Researcher: A phenylalanine on a target loop, with binder side chains gathered around it, stands out at this site. The target is an MmcQ/YjbR family DNA-binding protein from Paenibacillaceae, with this sequence: MKAADSPAQTWIAYCLNKKGAALVYPFGADIPVVSVGGKMFASFKDSFMNVKCDPHKAAELREQYAEVTPGYYMNKRHWNSIDLTGRLTKEEVAAWIDHSYELIFQSLKKDVREAIRSL

The starting design is a 93-residue minibinder: MTPAQRRRARQLLTDLAYQLMALEDLAEDNPEDRRFVARLVRQWRALRRAFLRGASFGAFRRSYRRLARIVRGARPALEAGSSREFRREVRRR

Predicted complex (target, then binder):
């Protein structure tokens, strides 16, 4: 039921199950950020989530889903903003988080990646 | 600050935070760009601290506008792959 969790809290928990994921607040409690290896792969504000996405896929998703818009102030080529209160399936949202995590993970230096894999 | 001014200041801080997140992403692995963006984030944190301590809206807005101008100018420079020229211009001011 309502009061227990916002959609953002559910998905923050999902993000935190990923290896090396850390919840941080570089911009205060209102904007939780989930990072891996010190780089953000998701940020949350109210019912919206920003995640990184391959530029071609990002453009396609924006055309396909009303819930998907250019990342709020982010690099529009690579970031989407996702309205978590819409009619998206849990599988769709999870896949987009997984995609963002993988993009950011692969951008890390090799020794950092190896350290995270050992967790 | 009045309640309306506090609400506006909070929104301005939030918008600028997202712009700084974008700059962090654009800086990628360039250490000079990363250090520059880190300095801007520290200025943002100082602005937030002043807001929380009850700065007047006028003082807040002056500091906000100064930082926001730098952040807006930094974005196209990092998108072009070089913030060097922009950093030099900022130091002159």
């Amino acid at each position: 039921m309502k009061a227990a969790d916002s959609p953002a809290q559910t998905w923050i928990a999902y993000c935190l199950n990923k290896k090396g994921a850390a919840l941080v607040y570089p911009f205060g409690a209102d904007i939780p950020v989930v990072s891996v290896g010190g780089k953000m792969f998701a940020s949350f504000k109210d019912s919206f989530m920003n995640v990184k996405c391959d530029p071609h896929k990002a453009a396609e998703l924006r055309e396909q889903y009303a819930e998907v818009t250019p990342g709020y102030y982010m690099n529009k080529r690579h970031w989407n903003s996702i309205d978590l209160t819409g009619r998206l399936t849990k599988e769709e949202v999870a896949a987009w988080i997984d995609h963002s995590y993988e993009l950011i993970f692969q951008s890390l230096k090799k020794d950092v990646r190896e350290a995270i894999r050992s967790l | 600050m009045t309640p309306a001014q506090r609400r506006r200041a909070r929104q301005l801080l939030t918008d600028l935070a997202y712009q700084l997140m974008a700059l962090e992403d654009l800086a990628e692995d360039n250490p000079e760009d990363r250090r520059f963006v880190a300095r801007l984030v520290r200025q943002w944190r100082a602005l937030r601290r002043a807001f929380l301590r009850g700065a007047s809206f006028g003082a807040f807005r002056r500091s906000y506008r100064r930082l926001a101008r730098i952040v807006r100018g930094a974005r196209p420079a990092l998108e072009a792959g070089s913030s060097r020229e922009f950093r030099r211009e900022v130091r002159r001011r």

How do they fit together?

Modeller: All structures and outcomes here are computed, not measured. The binder's first two helices surround that residue, target Phe27. The first helix also lies against target Tyr72, Tyr73 and Met74, and binder Asp25 pairs with target Lys52. Each round is compared with the baseline, the best design so far.

Researcher: What consequence do Ala17Leu and Ala22Val have for binding?

Modeller: Predicted binding becomes much weaker. Binder Ala17 lies against target Phe27 and Ala22 against target Met74, but the variant has no reliable bound position. Added bulk may crowd the interface, though either change could be responsible. Both are dropped.

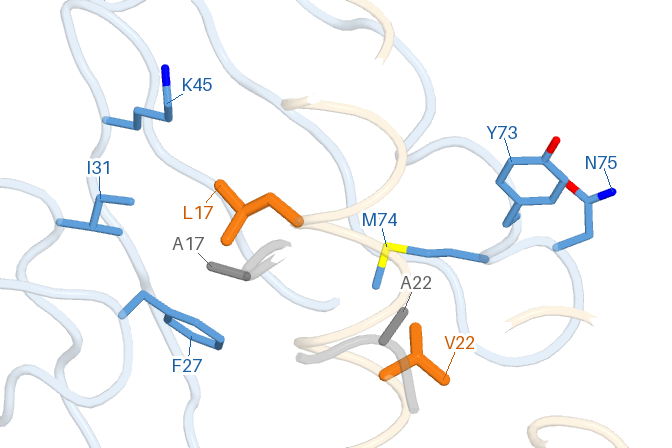
Ala17Leu and Ala22Val near target Phe27, Tyr73 and Met74, with old side chains gray, new ones orange and target residues blue. Here and below, any dashes link polar atoms that lie close in one sampled model; a bond that most other predictions lack is treated as absent in the text.

Researcher: How do Met21His and Trp44Tyr change affinity?

Modeller: They probably lower it sharply, and the baseline stays. Binder Met21 reaches target Phe27, Ile31, Met40 and Met74, while Trp44, on the second helix, meets Phe27. No convincing complex remains. A rigid, polar histidine may suit that greasy patch poorly, but this round cannot separate the changes.

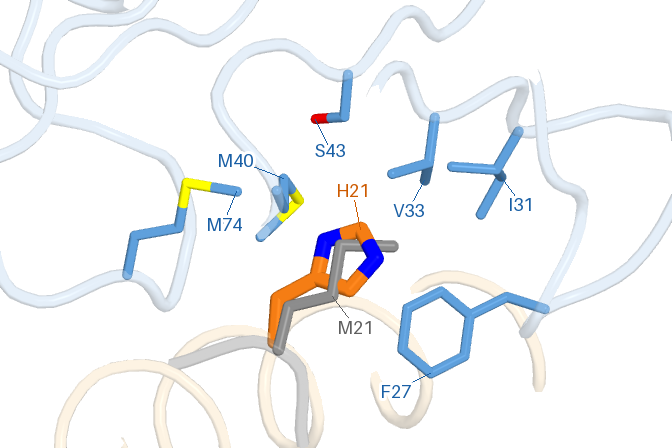
Met21His among target Phe27, Ile31, Met40 and Met74.

Researcher: How do you rate Leu20Ile with Trp44Tyr?

Modeller: Highly beneficial, most likely, and both enter the baseline. Each position still touches target Phe27. Binder Ala22 gains target Tyr73 and Arg48 gains target Gly28, while Met21 loses target Ile31. The new shapes may seat the helices better, though neither earns the credit alone. Since Tyr44 is acceptable here, suspicion for the previous round falls on His21.

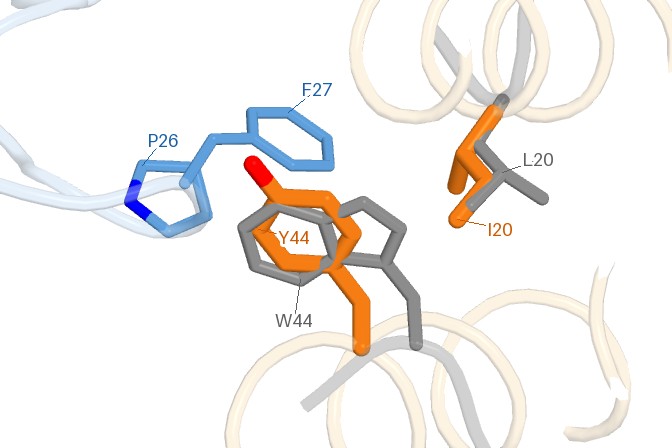
Trp44Tyr and Leu20Ile beside target Pro26 and Phe27.

Researcher: How do Tyr18Phe and Arg45Leu alter recognition of the target?

Modeller: Predicted recognition is about unchanged, so neither is kept. Binder Phe18 keeps target Tyr72 and adds Ile31, Lys45 and Tyr73. Binder Arg45 only grazes target Pro26, whereas Leu45 rests on Phe27. The extra contacts bring no evident gain, and the hydroxyl at 18 seems dispensable.

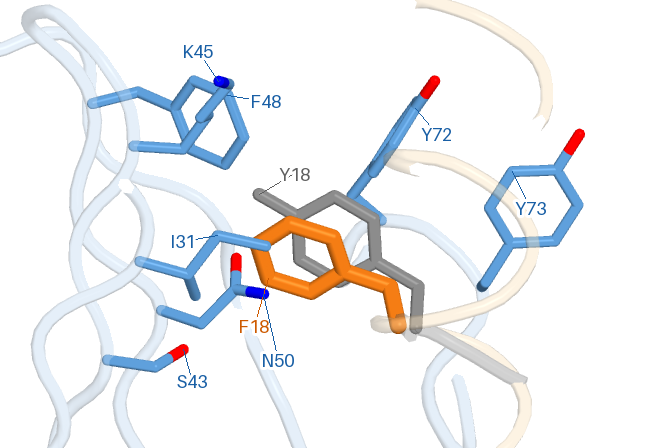
Tyr18Phe near target Ile31, Lys45, Tyr72 and Tyr73.

Researcher: What happens when the binder carries Leu26Lys and Glu28Val?

Modeller: Binding probably deteriorates, and both are dropped. Binder Leu26 lies against target Arg77, and Glu28, in the following loop, forms a salt bridge with it. Lys26 merely brushes target Asn75, and Val28 meets target Lys39. Adding positive charge and removing negative charge plausibly suits this basic patch poorly.

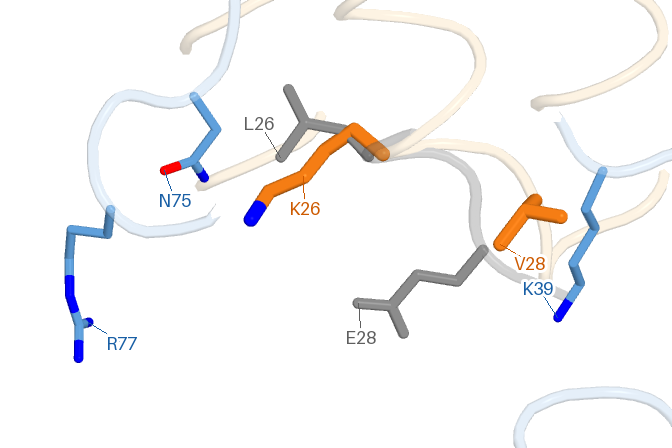
Glu28Val and Leu26Lys near target Lys39, Asn75 and Arg77.

Researcher: Would Glu28Ala and Tyr44Phe strengthen the grip?

Modeller: No, predicted binding stays roughly where it is, as does the baseline. Binder Ala28 trades the bridge to target Arg77 for contact with Lys39, and Phe44 still meets target Phe27. Neither the bridge nor the tyrosine hydroxyl looks essential, so the previous loss may owe more to Lys26 or to valine itself.

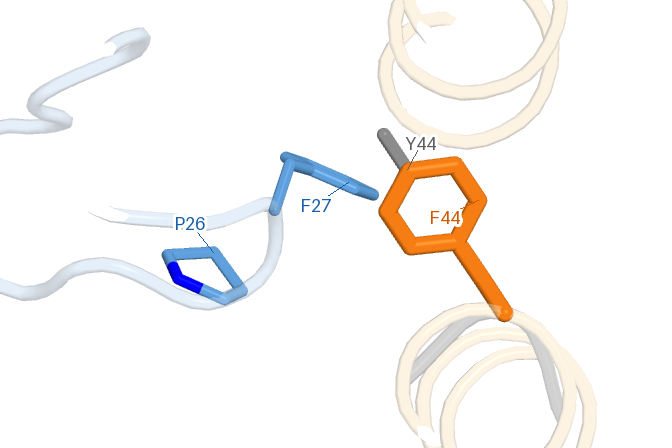
Tyr44Phe beside target Pro26 and Phe27.

Researcher: What consequence do Ala17Tyr and Asp25Gln have?

Modeller: Binding is expected to become much weaker, so neither stays. In the baseline, binder Ala17 touches target Phe27, while Asp25 bridges target Lys52 and Arg77 and rests on Trp79. The variant cannot be placed with confidence. Tyrosine may be too large and glutamine lacks the charge, and either could explain it.

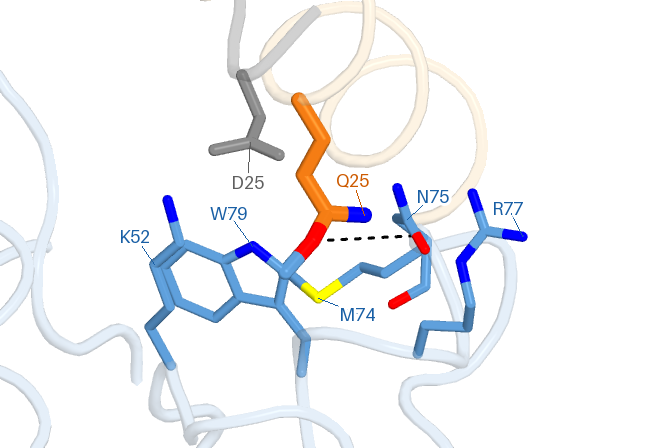
Asp25Gln near target Lys52, Arg77 and Trp79.

Researcher: How do Gln19Ile and Arg45His change affinity?

Modeller: They probably lower it greatly, and both are dropped. Binder Ile19 keeps the glutamine's contact with target Tyr73. His45 gains a hydrogen bond to the target Pro26 backbone and touches Phe27. Elsewhere, binder Asp15 loses its hydrogen bond to target Tyr73 and Met21 loses target Ser43, but other contacts appear, so the contacts do not explain a fall this large.

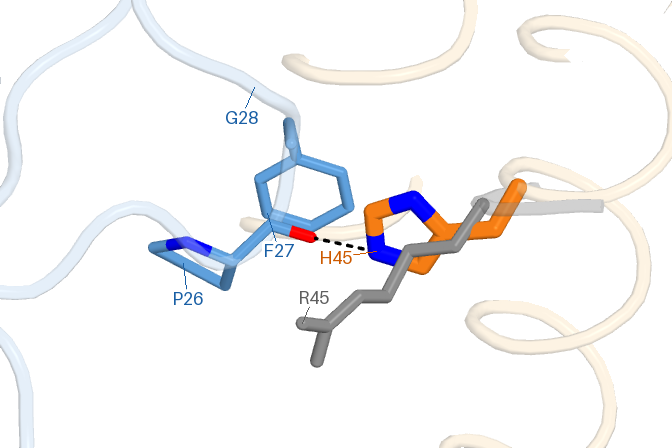
Arg45His beside target Pro26, Phe27 and Gly28.

Researcher: How do you rate Met21Val with Tyr44Ser?

Modeller: Very harmful, most likely, and the baseline holds. Binder Met21 spans target Phe27, Met40 and Ser43, and Tyr44 flanks Phe27. With both shortened, no dependable binding arrangement emerges, perhaps because too little nonpolar surface is left to cover the target's ring.

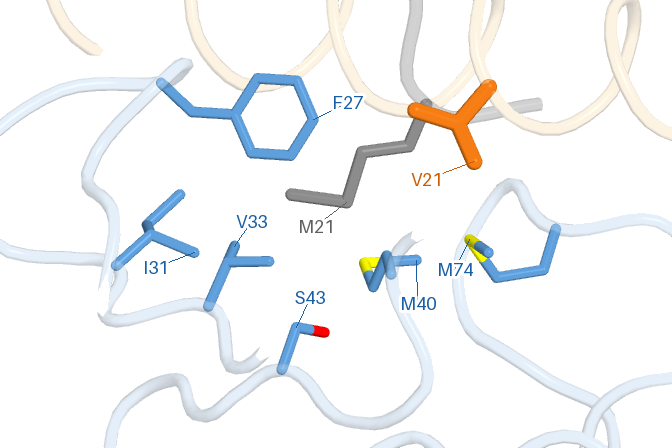
Met21Val near target Phe27, Met40 and Ser43.

Researcher: How do Val41Trp and Arg48His alter recognition?

Modeller: Predicted recognition worsens greatly, so neither is kept. On the binder's second helix, Val41 meets target Pro26 and Phe27, and Arg48 lies against target Gly28. The variant's placement is uncertain. Tryptophan may crowd the loop, or histidine may fit it less well than a flexible arginine.

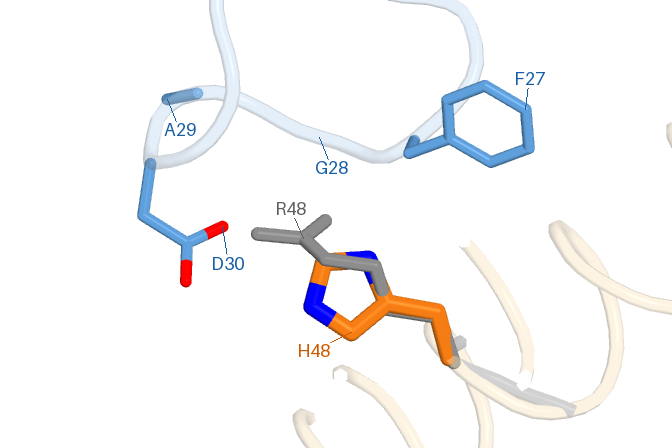
Arg48His near target Phe27, Gly28 and Asp30, with the variant laid onto the earlier design's pose.

Researcher: What happens with Ile20Val and Arg45Gln?

Modeller: Binding probably stays level, and the baseline is retained. Binder Val20 touches target Phe27 as isoleucine does. Gln45 turns a glancing contact with target Pro26 into a hydrogen bond to its backbone, while binder Asp15 loses one to target Tyr73. The effects may be small or may cancel.

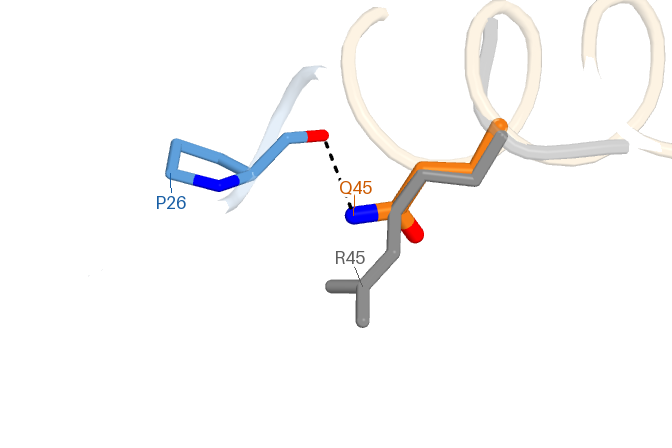
Arg45Gln beside target Pro26.

Researcher: Would Ala22Leu and Glu28Asp strengthen the grip?

Modeller: No, modelled binding is about the same, and neither is adopted. Binder position 22 moves from target Tyr73 to Met74 and Asn75, and the acid at 28 switches its salt bridge from target Arg77 to Lys39. Position 22 apparently has room, which makes Leu17 the likelier problem in the first round, although valine's branching could also matter.

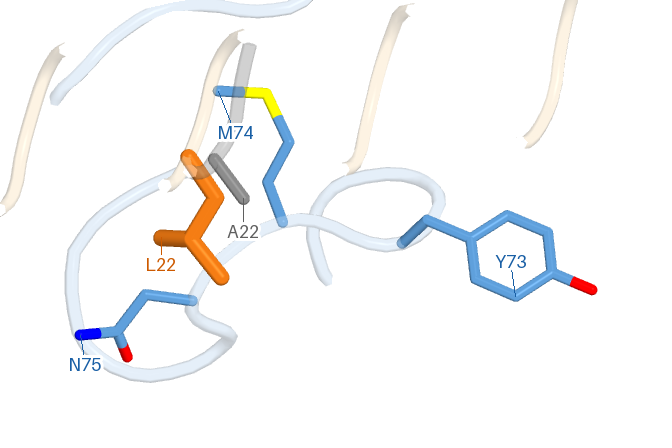
Ala22Leu near target Tyr73, Met74 and Asn75.

Researcher: What consequence do Asp25Ser and Arg75Pro have?

Modeller: Predicted binding becomes weaker, and both are dropped. Binder Ser25 gives up the bridges to target Lys52 and Arg77 and hardly reaches Trp79. On the binder's third helix, Pro75 loses the arginine's hydrogen bond to the target Tyr73 backbone, and proline can also distort a helix. Either change may contribute.

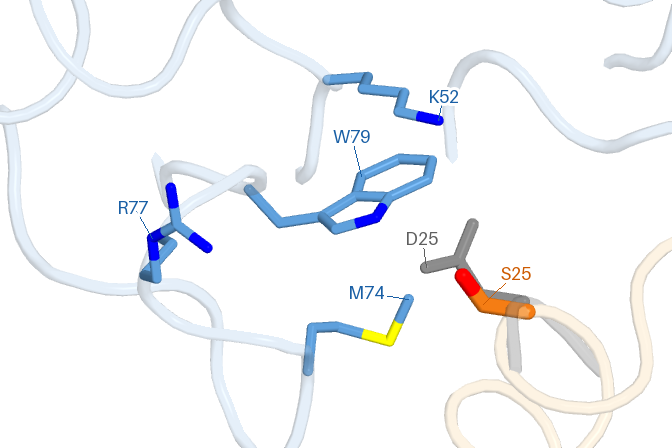
Asp25Ser near target Lys52, Arg77 and Trp79.

Researcher: How do Ile20Ala and Tyr44Gln change affinity?

Modeller: They probably lower it steeply, leaving the baseline in place. Both binder positions normally press on target Phe27, and the variant finds no trustworthy fit. Shrinking one side chain and making the other polar likely strips away the ring's hydrophobic cover.

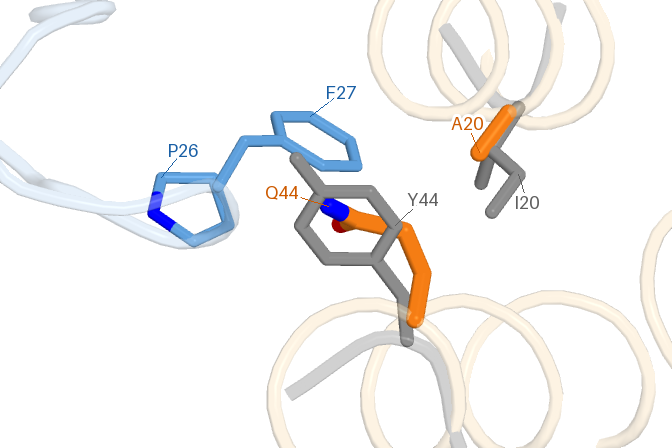
Tyr44Gln and Ile20Ala beside target Pro26 and Phe27, with the variant laid onto the earlier design's pose.

Researcher: How do you rate Met21Leu with Tyr44Trp?

Modeller: Harmful, most likely, so neither stays. Binder Leu21 keeps target Phe27 and Met40 but exchanges Ser43 for Val33. Trp44 still meets target Phe27, while binder Arg48 loses target Gly28. That contact arrived with Ile20 and Tyr44, hinting that the smaller ring seats the helix better, though Leu21 may share the blame.

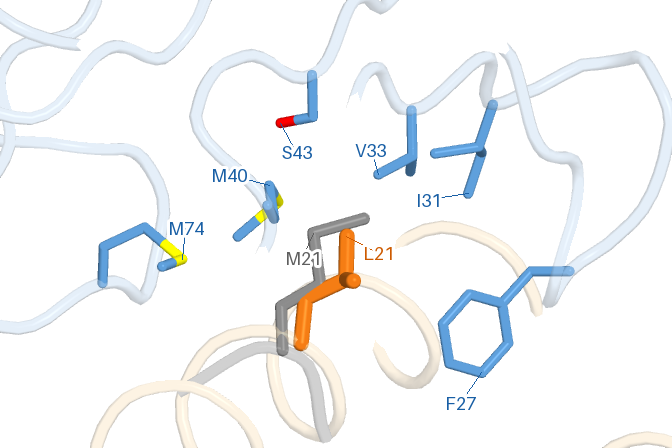
Met21Leu near target Phe27, Val33, Met40 and Ser43.

Researcher: How do Asp15Gln and Asp25Ser alter recognition?

Modeller: Recognition is predicted to worsen, and both are dropped. Binder Asp15 hydrogen-bonds to target Tyr72 and Tyr73, whereas Gln15 holds only Tyr73. Ser25 hydrogen-bonds to target Trp79 but forfeits the salt bridges. Every variant lacking Asp25 fares worse, suggesting its charge matters, although it is never changed alone.

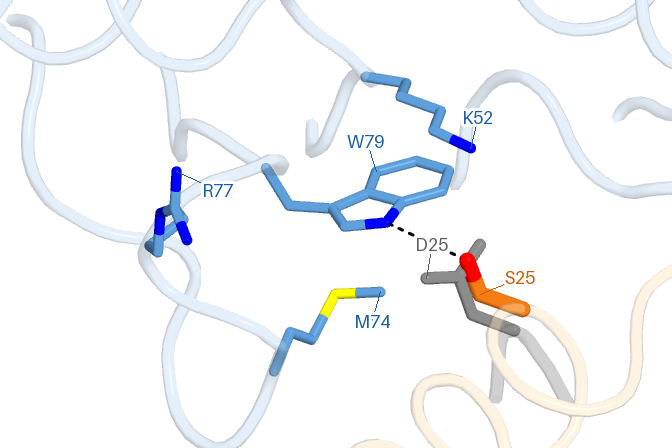
Asp25Ser beside target Lys52, Arg77 and Trp79.

Researcher: What happens with Glu24Met and Arg45Gln?

Modeller: Binding probably improves, and both join the baseline. Binder Glu24 has no lasting target contact, but Met24 reaches target Phe27. Gln45 again bonds to the target Pro26 backbone, while binder Asp15 loses its hydrogen bond to target Tyr73. Because Gln45 is neutral alongside Val20, extra nonpolar cover from Met24 is the likelier source of the gain, though that is not isolated.

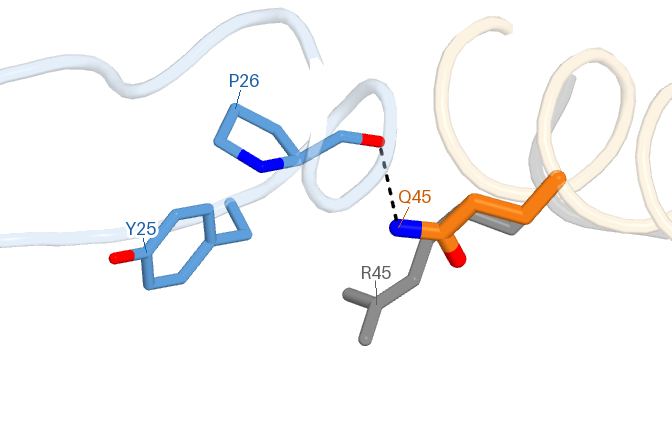
Arg45Gln beside target Tyr25 and Pro26.

Researcher: Would Ala59Glu and Phe86Tyr strengthen the grip?

Modeller: No, predicted binding stays roughly level, and neither is kept. Both sit on the binder's third helix and make no persistent target contact before or after, which fits the lack of effect.

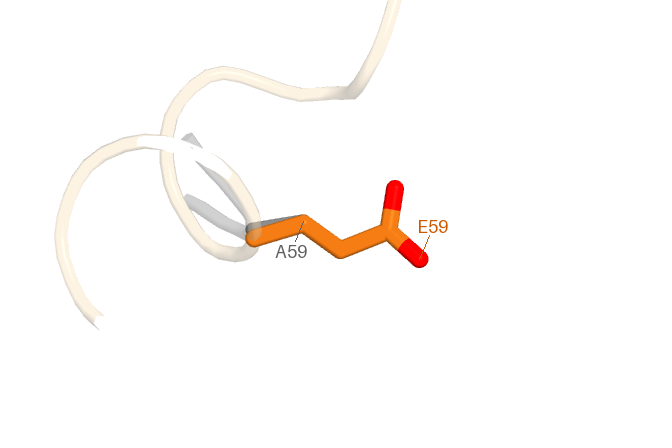
Ala59Glu, with no target residue close enough to be drawn.

Researcher: Which design is best overall?

Modeller: The one carrying Leu20Ile, Glu24Met, Trp44Tyr and Arg45Gln. It has a confidently modelled interface and is predicted to bind far better than the start. Its sequence is: MTPAQRRRARQLLTDLAYQIMALMDLAEDNPEDRRFVARLVRQYQALRRAFLRGASFGAFRRSYRRLARIVRGARPALEAGSSREFRREVRRR

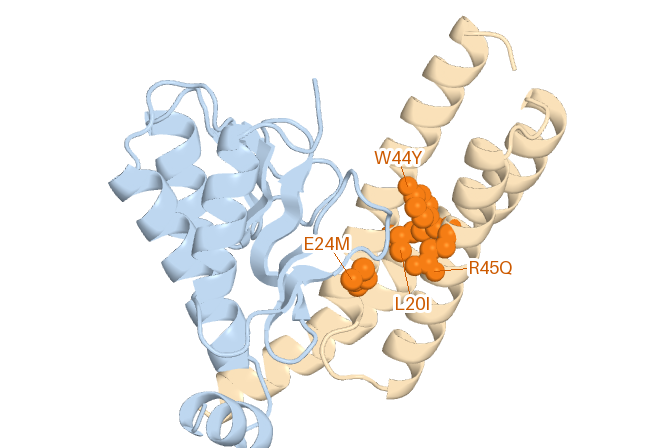
The final complex, with the target pale blue, the binder pale orange and side chains that differ from the start as orange spheres.

Researcher: What does this target want from a binder?

Modeller: The predictions favor a close nonpolar enclosure for target Phe27. On the binder, that means a small alanine at 17, a branched hydrophobic residue such as isoleucine at 20, flexible methionines at 21 and 24, and tyrosine or phenylalanine at 44. Binder Val41, Gln45 and Arg48 line the same target loop.

They also favor keeping binder Asp25 against target Lys52 and Trp79, with Asp15, an aromatic residue at 18 and Gln19 along target Tyr72 and Tyr73, and Arg75 bonded to the Tyr73 backbone. Binder positions 22 and 28 accept some variation.

Since the changes come in pairs, the warnings are inferences: avoid bulk at binder positions 17 and 41, replacing Met21, small or polar substitutes for the ring at 44, lysine at 26, and removing the charge at 25.